Mutating a minibinder against a Micromonosporaceae DUF3168 domain-containing protein

Target sequence: MATEYTYYSAADLTTDRLRSLVAASLAGAATSDGTVVREGLSAFAWRVDPGEEATAPTLFGFEHRVTVRFRFSSVRPDLEEHNTALMVGAVLALVDRTGADSVLLFNGEEAVLQSAGGAASFAAQWEDWQSMPEVSALMSGRQVSVLAQPLL

Starting binder: QSVAEQLKIVRSHDEETKEYFREVLREIRDEMDIEGDEAYFQLAARVLRAFMRRQEERGLEEGDEDYFERAKELLEEIKRETLAELKAQQ

A model of the two together, with the target as the first chain:
């Protein structure tokens, strides 16, 4: 199974605005269907429809307005750290720009980054944040804490 | 009850059991090729409900001397049954 992170947010952004911000942050190209693509990473970003159901916003207690799904290539582990740092940079840019509550889940099972009150917190228990220097550099000045988890 | 409500009701303090629960979920997901966060949360709620029911039926409580070993046995039973049920639905 390919590595996937999903970002859920209360940010009041249109699909086009969200996609523009994500594309800029990833230095990626938008395809004809609106997917943002770069080598080894795809991002699917959208404003949710009324009635679209998502468990994570309910678990973490915020209104679900937008989603960004990041998919990493399983055959390019050489790009994983750099693309992870770009993804984290995109998430931080969204948090900083919007101040909205949000959560980033790894494969639907681990909360690895959460924002509340306009402040981003990195999960203290997520080993990748310490083992990936490009990501650790982005954590400077950010909170690191034990985050509530969606599965037990 | 929504999936979110089901997941919020159940809390465990035994870290080994929580990790084994997540391992069981990953095995079922991989074998059944389950994709997407929502389908995975539904699986989690299903397995969790089964686990809570069996704990109650067998009188298993956190704090029991062999809690983790007994919880692991229950989770393995649930894994086998869940896989059999899901395969029968294909």
């Amino acid at each position: 199974m390919a590595t996937e992170y999903t970002y859920y947010s209360a940010a009041d952004l249109t699909t086009d605005r969200l996609r523009s911000l994500v594309a800029a942050s990833l230095a990626g190209a938008a395809t004809s269907d609106g997917t943002v693509v770069r080598e080894g990473l795809s991002a699917f970003a959208w404003r949710v429809d009324p009635g679209e159901e998502a468990t994570a916003p309910t678990l973490f207690g915020f209104e679900h307005r937008v989603t960004v799904r990041f998919r990493f290539s399983s055959v390019r582990p050489d790009l994983e750290e750099h693309n992870t740092a770009l993804m984290v940079g995109a998430v931080l840019a969204l948090v900083d720009r919007t101040g909205a509550d949000s959560v980033l889940l790894f494969n639907g099972e681990e909360a690895v980054l959460q924002s509340a009150g306009g402040a981003a917190s990195f999960a203290a228990q997520w080993e990748d944040w310490q083992s990936m220097p490009e990501v650790s550099a982005l954590m400077s000045g950010r909170q690191v804490s034990v985050l509530a988890q969606p599965l037990l | 009850q929504s999936v979110a409500e089901q997941l919020k009701i159940v809390r465990s303090h035994d870290e080994e059991t929580k990790e084994y629960f997540r391992e069981v979920l990953r095995e079922i997901r991989d074998e059944m090729d389950i994709e997407g966060d929502e389908a995975y949360f539904q699986l989690a709620a299903r397995v969790l409900r089964a686990f809570m029911r069996r704990q109650e039926e067998r009188g298993l409580e956190e704090g029991d001397e062999d809690y983790f070993e007994r919880a692991k046995e229950l989770l393995e039973e649930i894994k086998r049954e869940t896989l059999a049920e899901l395969k029968a639905q294909q």

The site on the target combines a helical patch (T55, A56, T58, L59, F60), strand residues including Y8, L105, E109 and E110, and the C-terminal tail, Q149 to L152. The binder meets it with three helices. All structures and effects here are computed, and none has been confirmed by experiment. Mutations are always in the binder, and each mutant is compared with the reference, the best design so far.

1. For V3I/K8L/R22H/A44E, we'd expect binding to be far weaker than the starting design's. K8 hydrogen-bonds to the backbone of target T58, which a leucine side chain cannot do, and R22 to that of target L151. A44E also puts a charge beside L151. The mutant has no reliable placement, so these explanations are inferences.

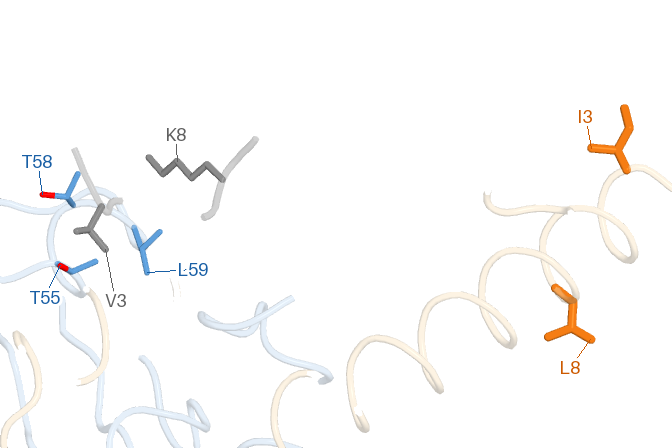
K8L and V3I near target T55, T58 and L59, with old side chains gray, new ones orange and target residues blue. Here and below, any dashes link polar atoms that lie close in one sampled model; the discussion ignores those that don't recur across predictions.

2. The complex with K8V/K18I is likely much looser than the reference. The lysines lie against target L59 and L152, respectively. Short, branched replacements may lack their reach, and valine again removes the side chain that bonds to target T58.

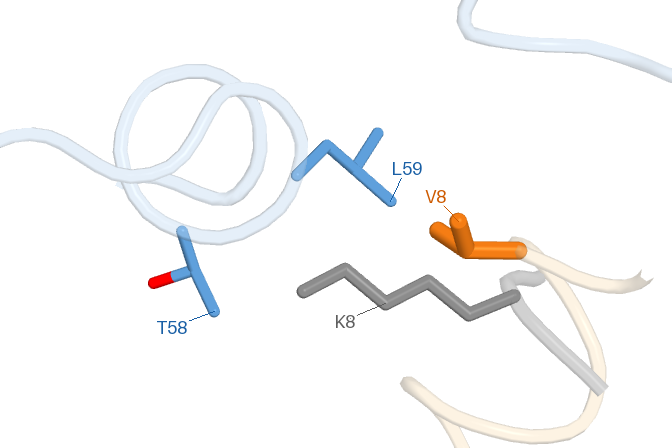
K8V beside target T58 and L59.

3. When K18E/R22M/R29K/E38R is introduced, the predicted complex is far weaker. E38 hydrogen-bonds to target T55 and its backbone, and arginine is a poor substitute for an acceptor. K18E reverses a charge beside the target's C-terminus, so there is more than one suspect.

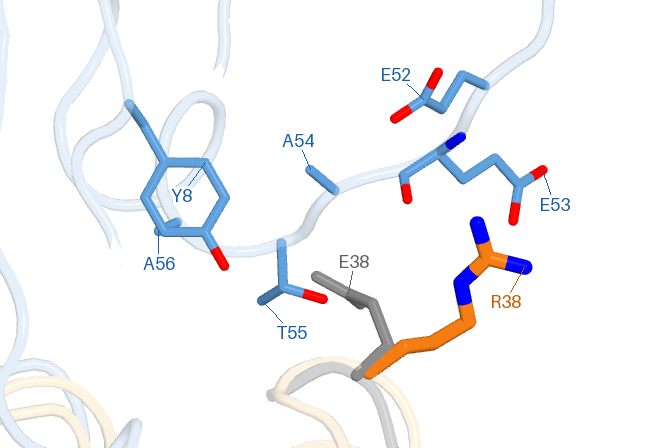
E38R with target E53, A54, T55 and A56.

4. V3L/F21Y/F41L/L48V should bind far less well than the reference. F41 sits among target T55, L105, P150 and L151, a space leucine may underfill. F21 and L48 both rest on target L152, so much of the hydrophobic contact changes at once.

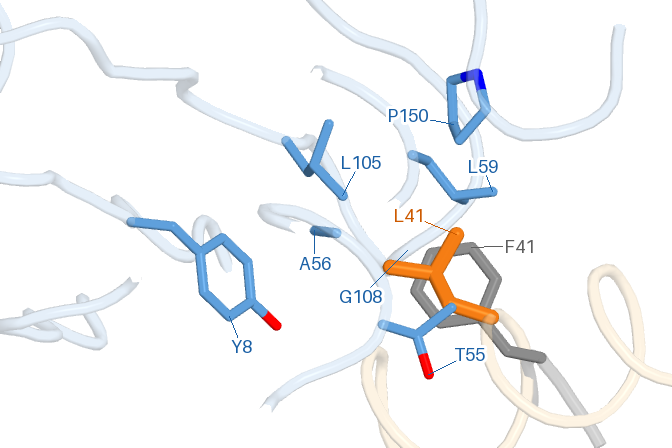
F41L among target T55, L59, L105 and P150.

5. The complex with K8V/R29K/E38M/F41Y is likely far looser. Methionine cannot reproduce the hydrogen bonds from E38 to target T55, and tyrosine brings a hydroxyl into the largely nonpolar surroundings of F41. With K8 also gone, no single cause can be assigned.

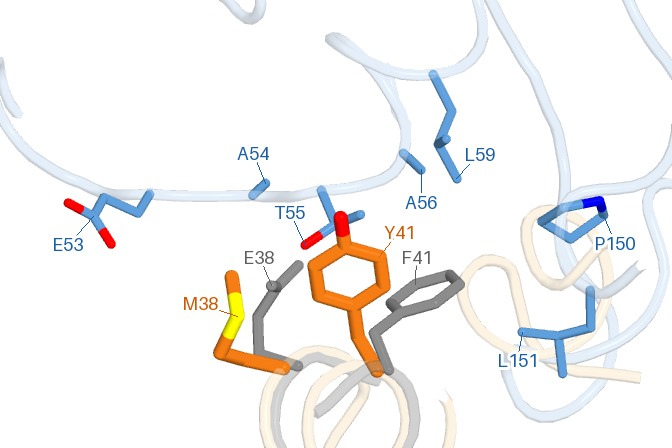
F41Y and E38M near target A54, T55, P150 and L151.

6. With A4H/K18F/D37T, the modelled complex is much weaker. A4 fits against target T58 and L59, where histidine may be too bulky. Threonine at 37 removes a charge close to target E4, but may sacrifice the aspartate's hydrogen bonds to target T6 and Y8.

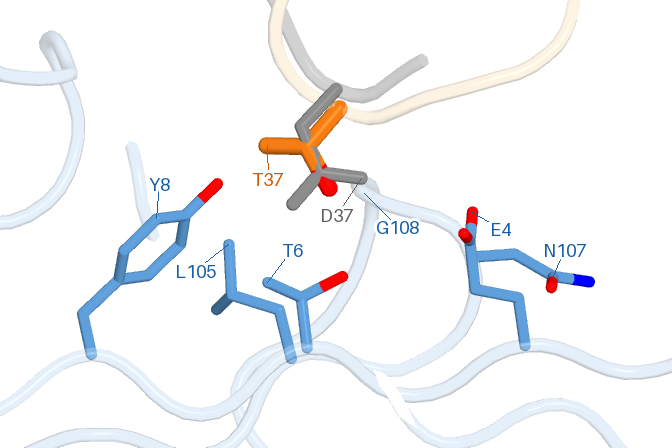
D37T near target E4, T6, Y8 and G108.

7. For V10L/L25I/V47A/F51L, we'd expect stronger binding, and this becomes the reference. Where V10 touched target L152, the longer leucine meets L151. The other new side chains make no lasting target contact, though L25 had grazed L151.

Elsewhere, R11 gains a hydrogen bond to the backbone of target L59, V3 settles on target T55 and R22 on target L152. Meanwhile L7, F21 and R26 lose their packing against target L59, L152 and E109, respectively. The helices may be reseating slightly, but no one mutation can take the credit.

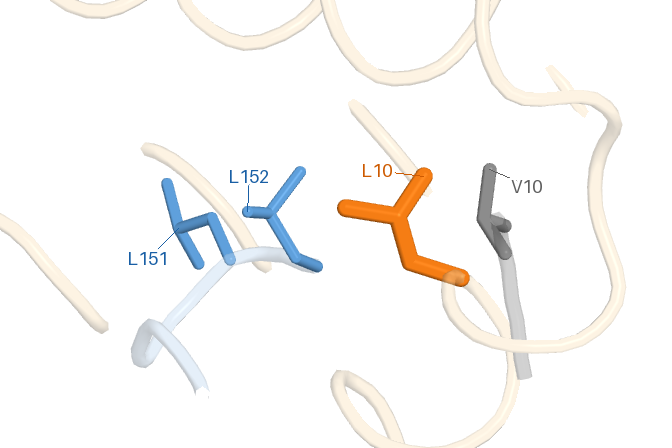
V10L beside target L151 and L152.

8. The complex with K18P/Y40I is likely much looser than the new reference. Proline probably disturbs helix 2 where K18 meets target L152. The ring of Y40 spans target G108, E109 and L151, a surface isoleucine would struggle to cover.

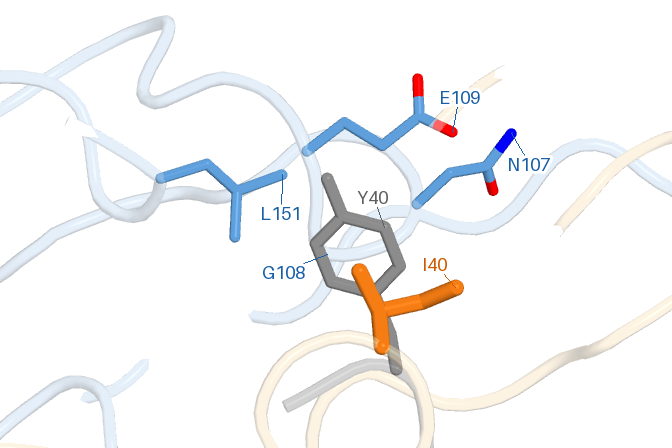
Y40I near target G108, E109 and L151.

9. When K8I/R29Q/Y40V/F41H is introduced, predicted binding is far weaker. In this reference, R29 forms a salt bridge with target E109, which neutral glutamine cannot keep. Valine shrinks position 40, and histidine makes position 41 more polar, plausibly eroding the central packing.

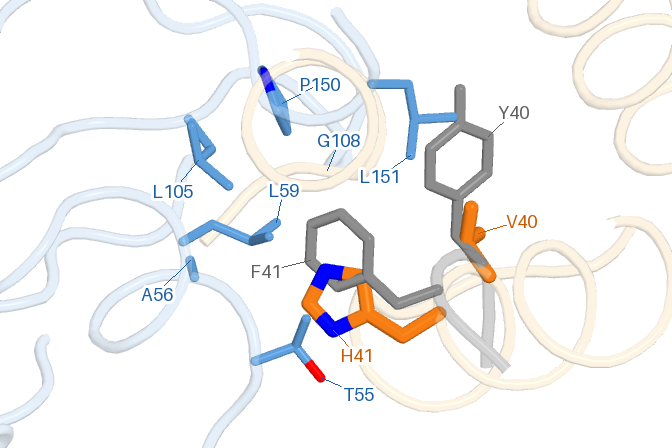
F41H and Y40V near target L59, L105, G108 and L151.

10. R26K/D37K should bind far more weakly. Lysine might seem a better neighbor for target E4, but D37 hydrogen-bonds to target Y8 and the G108 backbone, and that geometry may matter more than charge. R26K keeps the charge facing target E109, though it could alter the salt bridge.

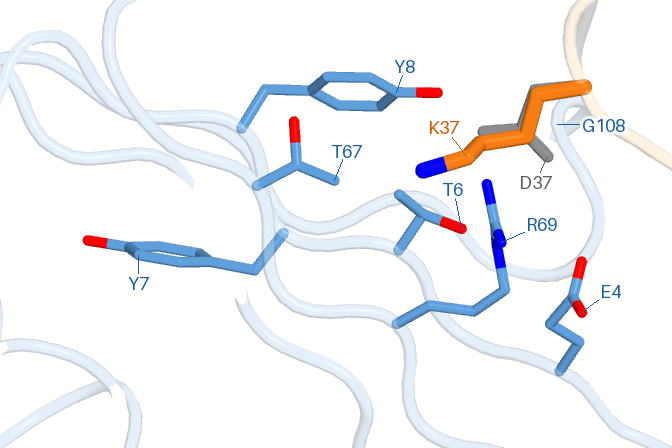
D37K near target E4, T6, Y8 and G108.

11. The complex with V3I/E38K is likely much looser. Both original residues touch target T55. Isoleucine adds only a carbon, whereas lysine replaces a hydrogen-bond acceptor with a donor. I suspect the latter, since every mutant lacking E38 so far has fared badly, although V3I is never tested alone.

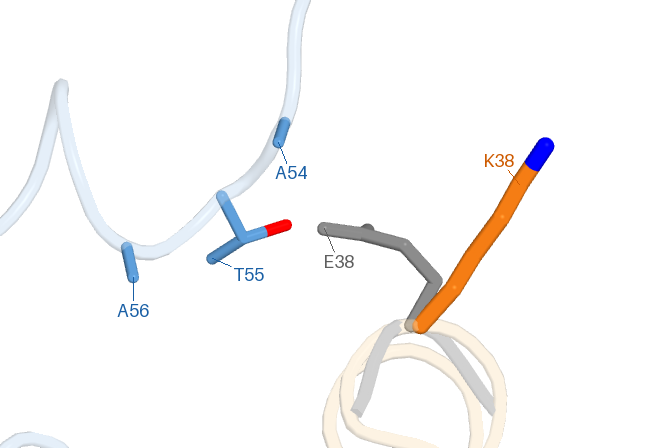
E38K beside target A54, T55 and A56.

12. With R26L/D37S/A44R, the modelled complex is far weaker. Leucine cannot form the R26 salt bridge to target E109, and serine may fall short of D37's partners. A44 now nestles against target L151, where arginine, like the earlier glutamate, is probably too large and polar.

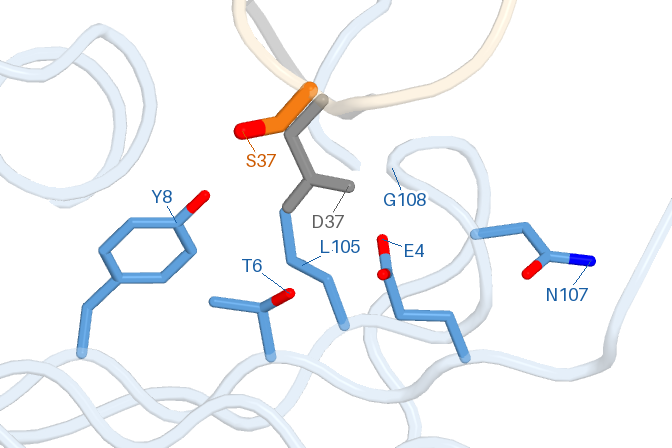
D37S near target T6, Y8 and G108.

13. For E19K/E23S, we'd expect tighter binding, and it takes over as the reference. Neither glutamate held a persistent target contact; K19 only brushes target L152, and S23 stays clear. Removing negative charge from helix 2, which faces target E109, E110 and the C-terminus, may ease longer-range repulsion.

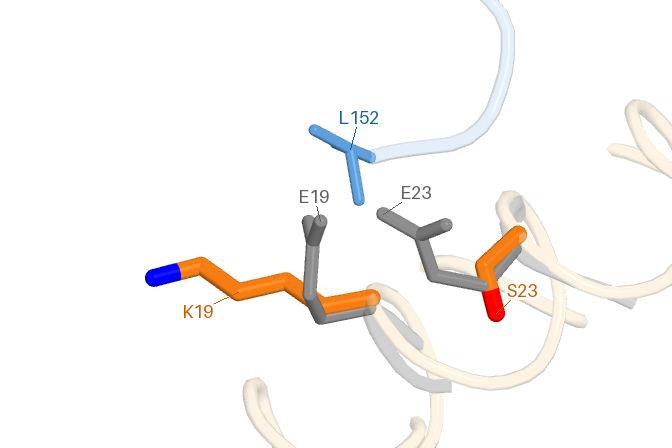
E19K and E23S with target L152.

14. The complex with D30E/G63S/E65P is likely tighter again, and these mutations are kept. None of the positions, in helix 2 or a loop, holds onto the target before or after, and R22 loses a hydrogen bond to the backbone of target E109. The contacts don't explain the gain.

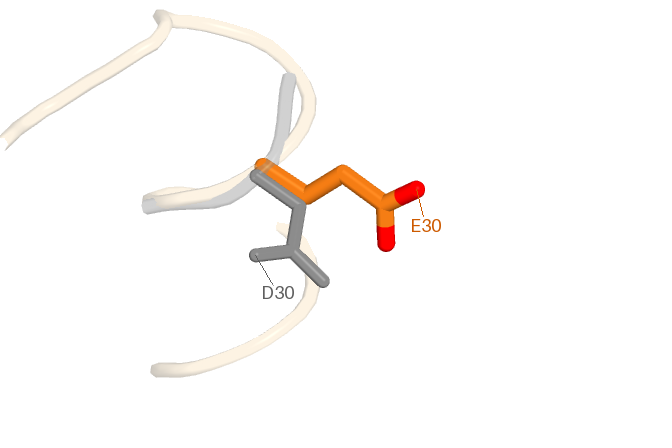
D30E, with no target residue close enough to be drawn.

15. When A4E/E5Q/R22P/Y40R is introduced, the predicted complex is far weaker. Proline removes the R22 salt bridge to target E110 and may kink helix 2. Glutamate probably crowds A4's place against target T55, T58 and L59, while arginine gives up the Y40 ring.

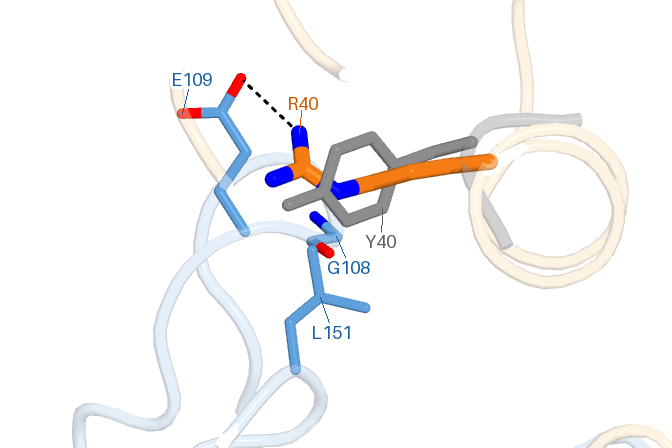
Y40R near target G108, E109 and L151.

The best design is mutant 14, carrying V10L/E19K/E23S/L25I/D30E/V47A/F51L/G63S/E65P. It has a confidently modelled interface and is predicted to bind far better than the start.

Final binder: QSVAEQLKILRSHDEETKKYFRSVIREIREEMDIEGDEAYFQLAARALRALMRRQEERGLEESDPDYFERAKELLEEIKRETLAELKAQQ

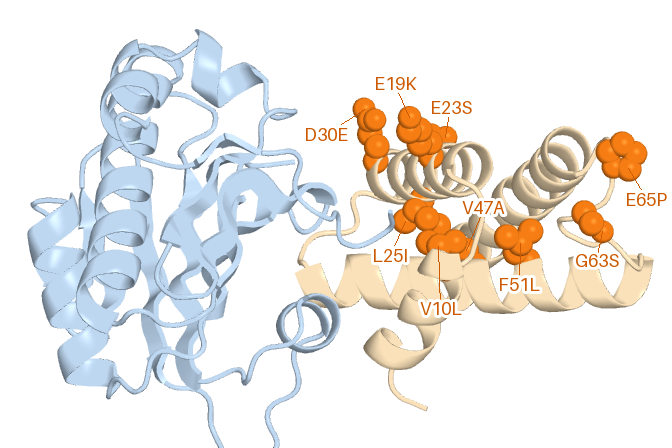
The final complex, with the target pale blue, the binder pale orange and side chains that differ from the start as orange spheres.

For this target, the predictions favor a binder with a hydrophobic center: phenylalanine at 41 against target T55, L59, L105 and P150, and L7, L10 and Y40 around target L151, with small alanines at 4 and 44. Beside that center, they favor carboxylates at 37 and 38 to hydrogen-bond with target Y8, G108 and T55. Long, basic side chains complete the rim: K8 and R11 at target L59, K18 at L152, and R22, R26 and R29 facing the acidic E109 and E110.

The changes to avoid appear to be bulk at 4 or 44, loss of the carboxylates or aromatic rings, aliphatic replacements for K8, and proline at 18 or 22. Since mutations always come in groups, each preference is an inference. The predicted gains come from keeping these anchors and varying the residues around them.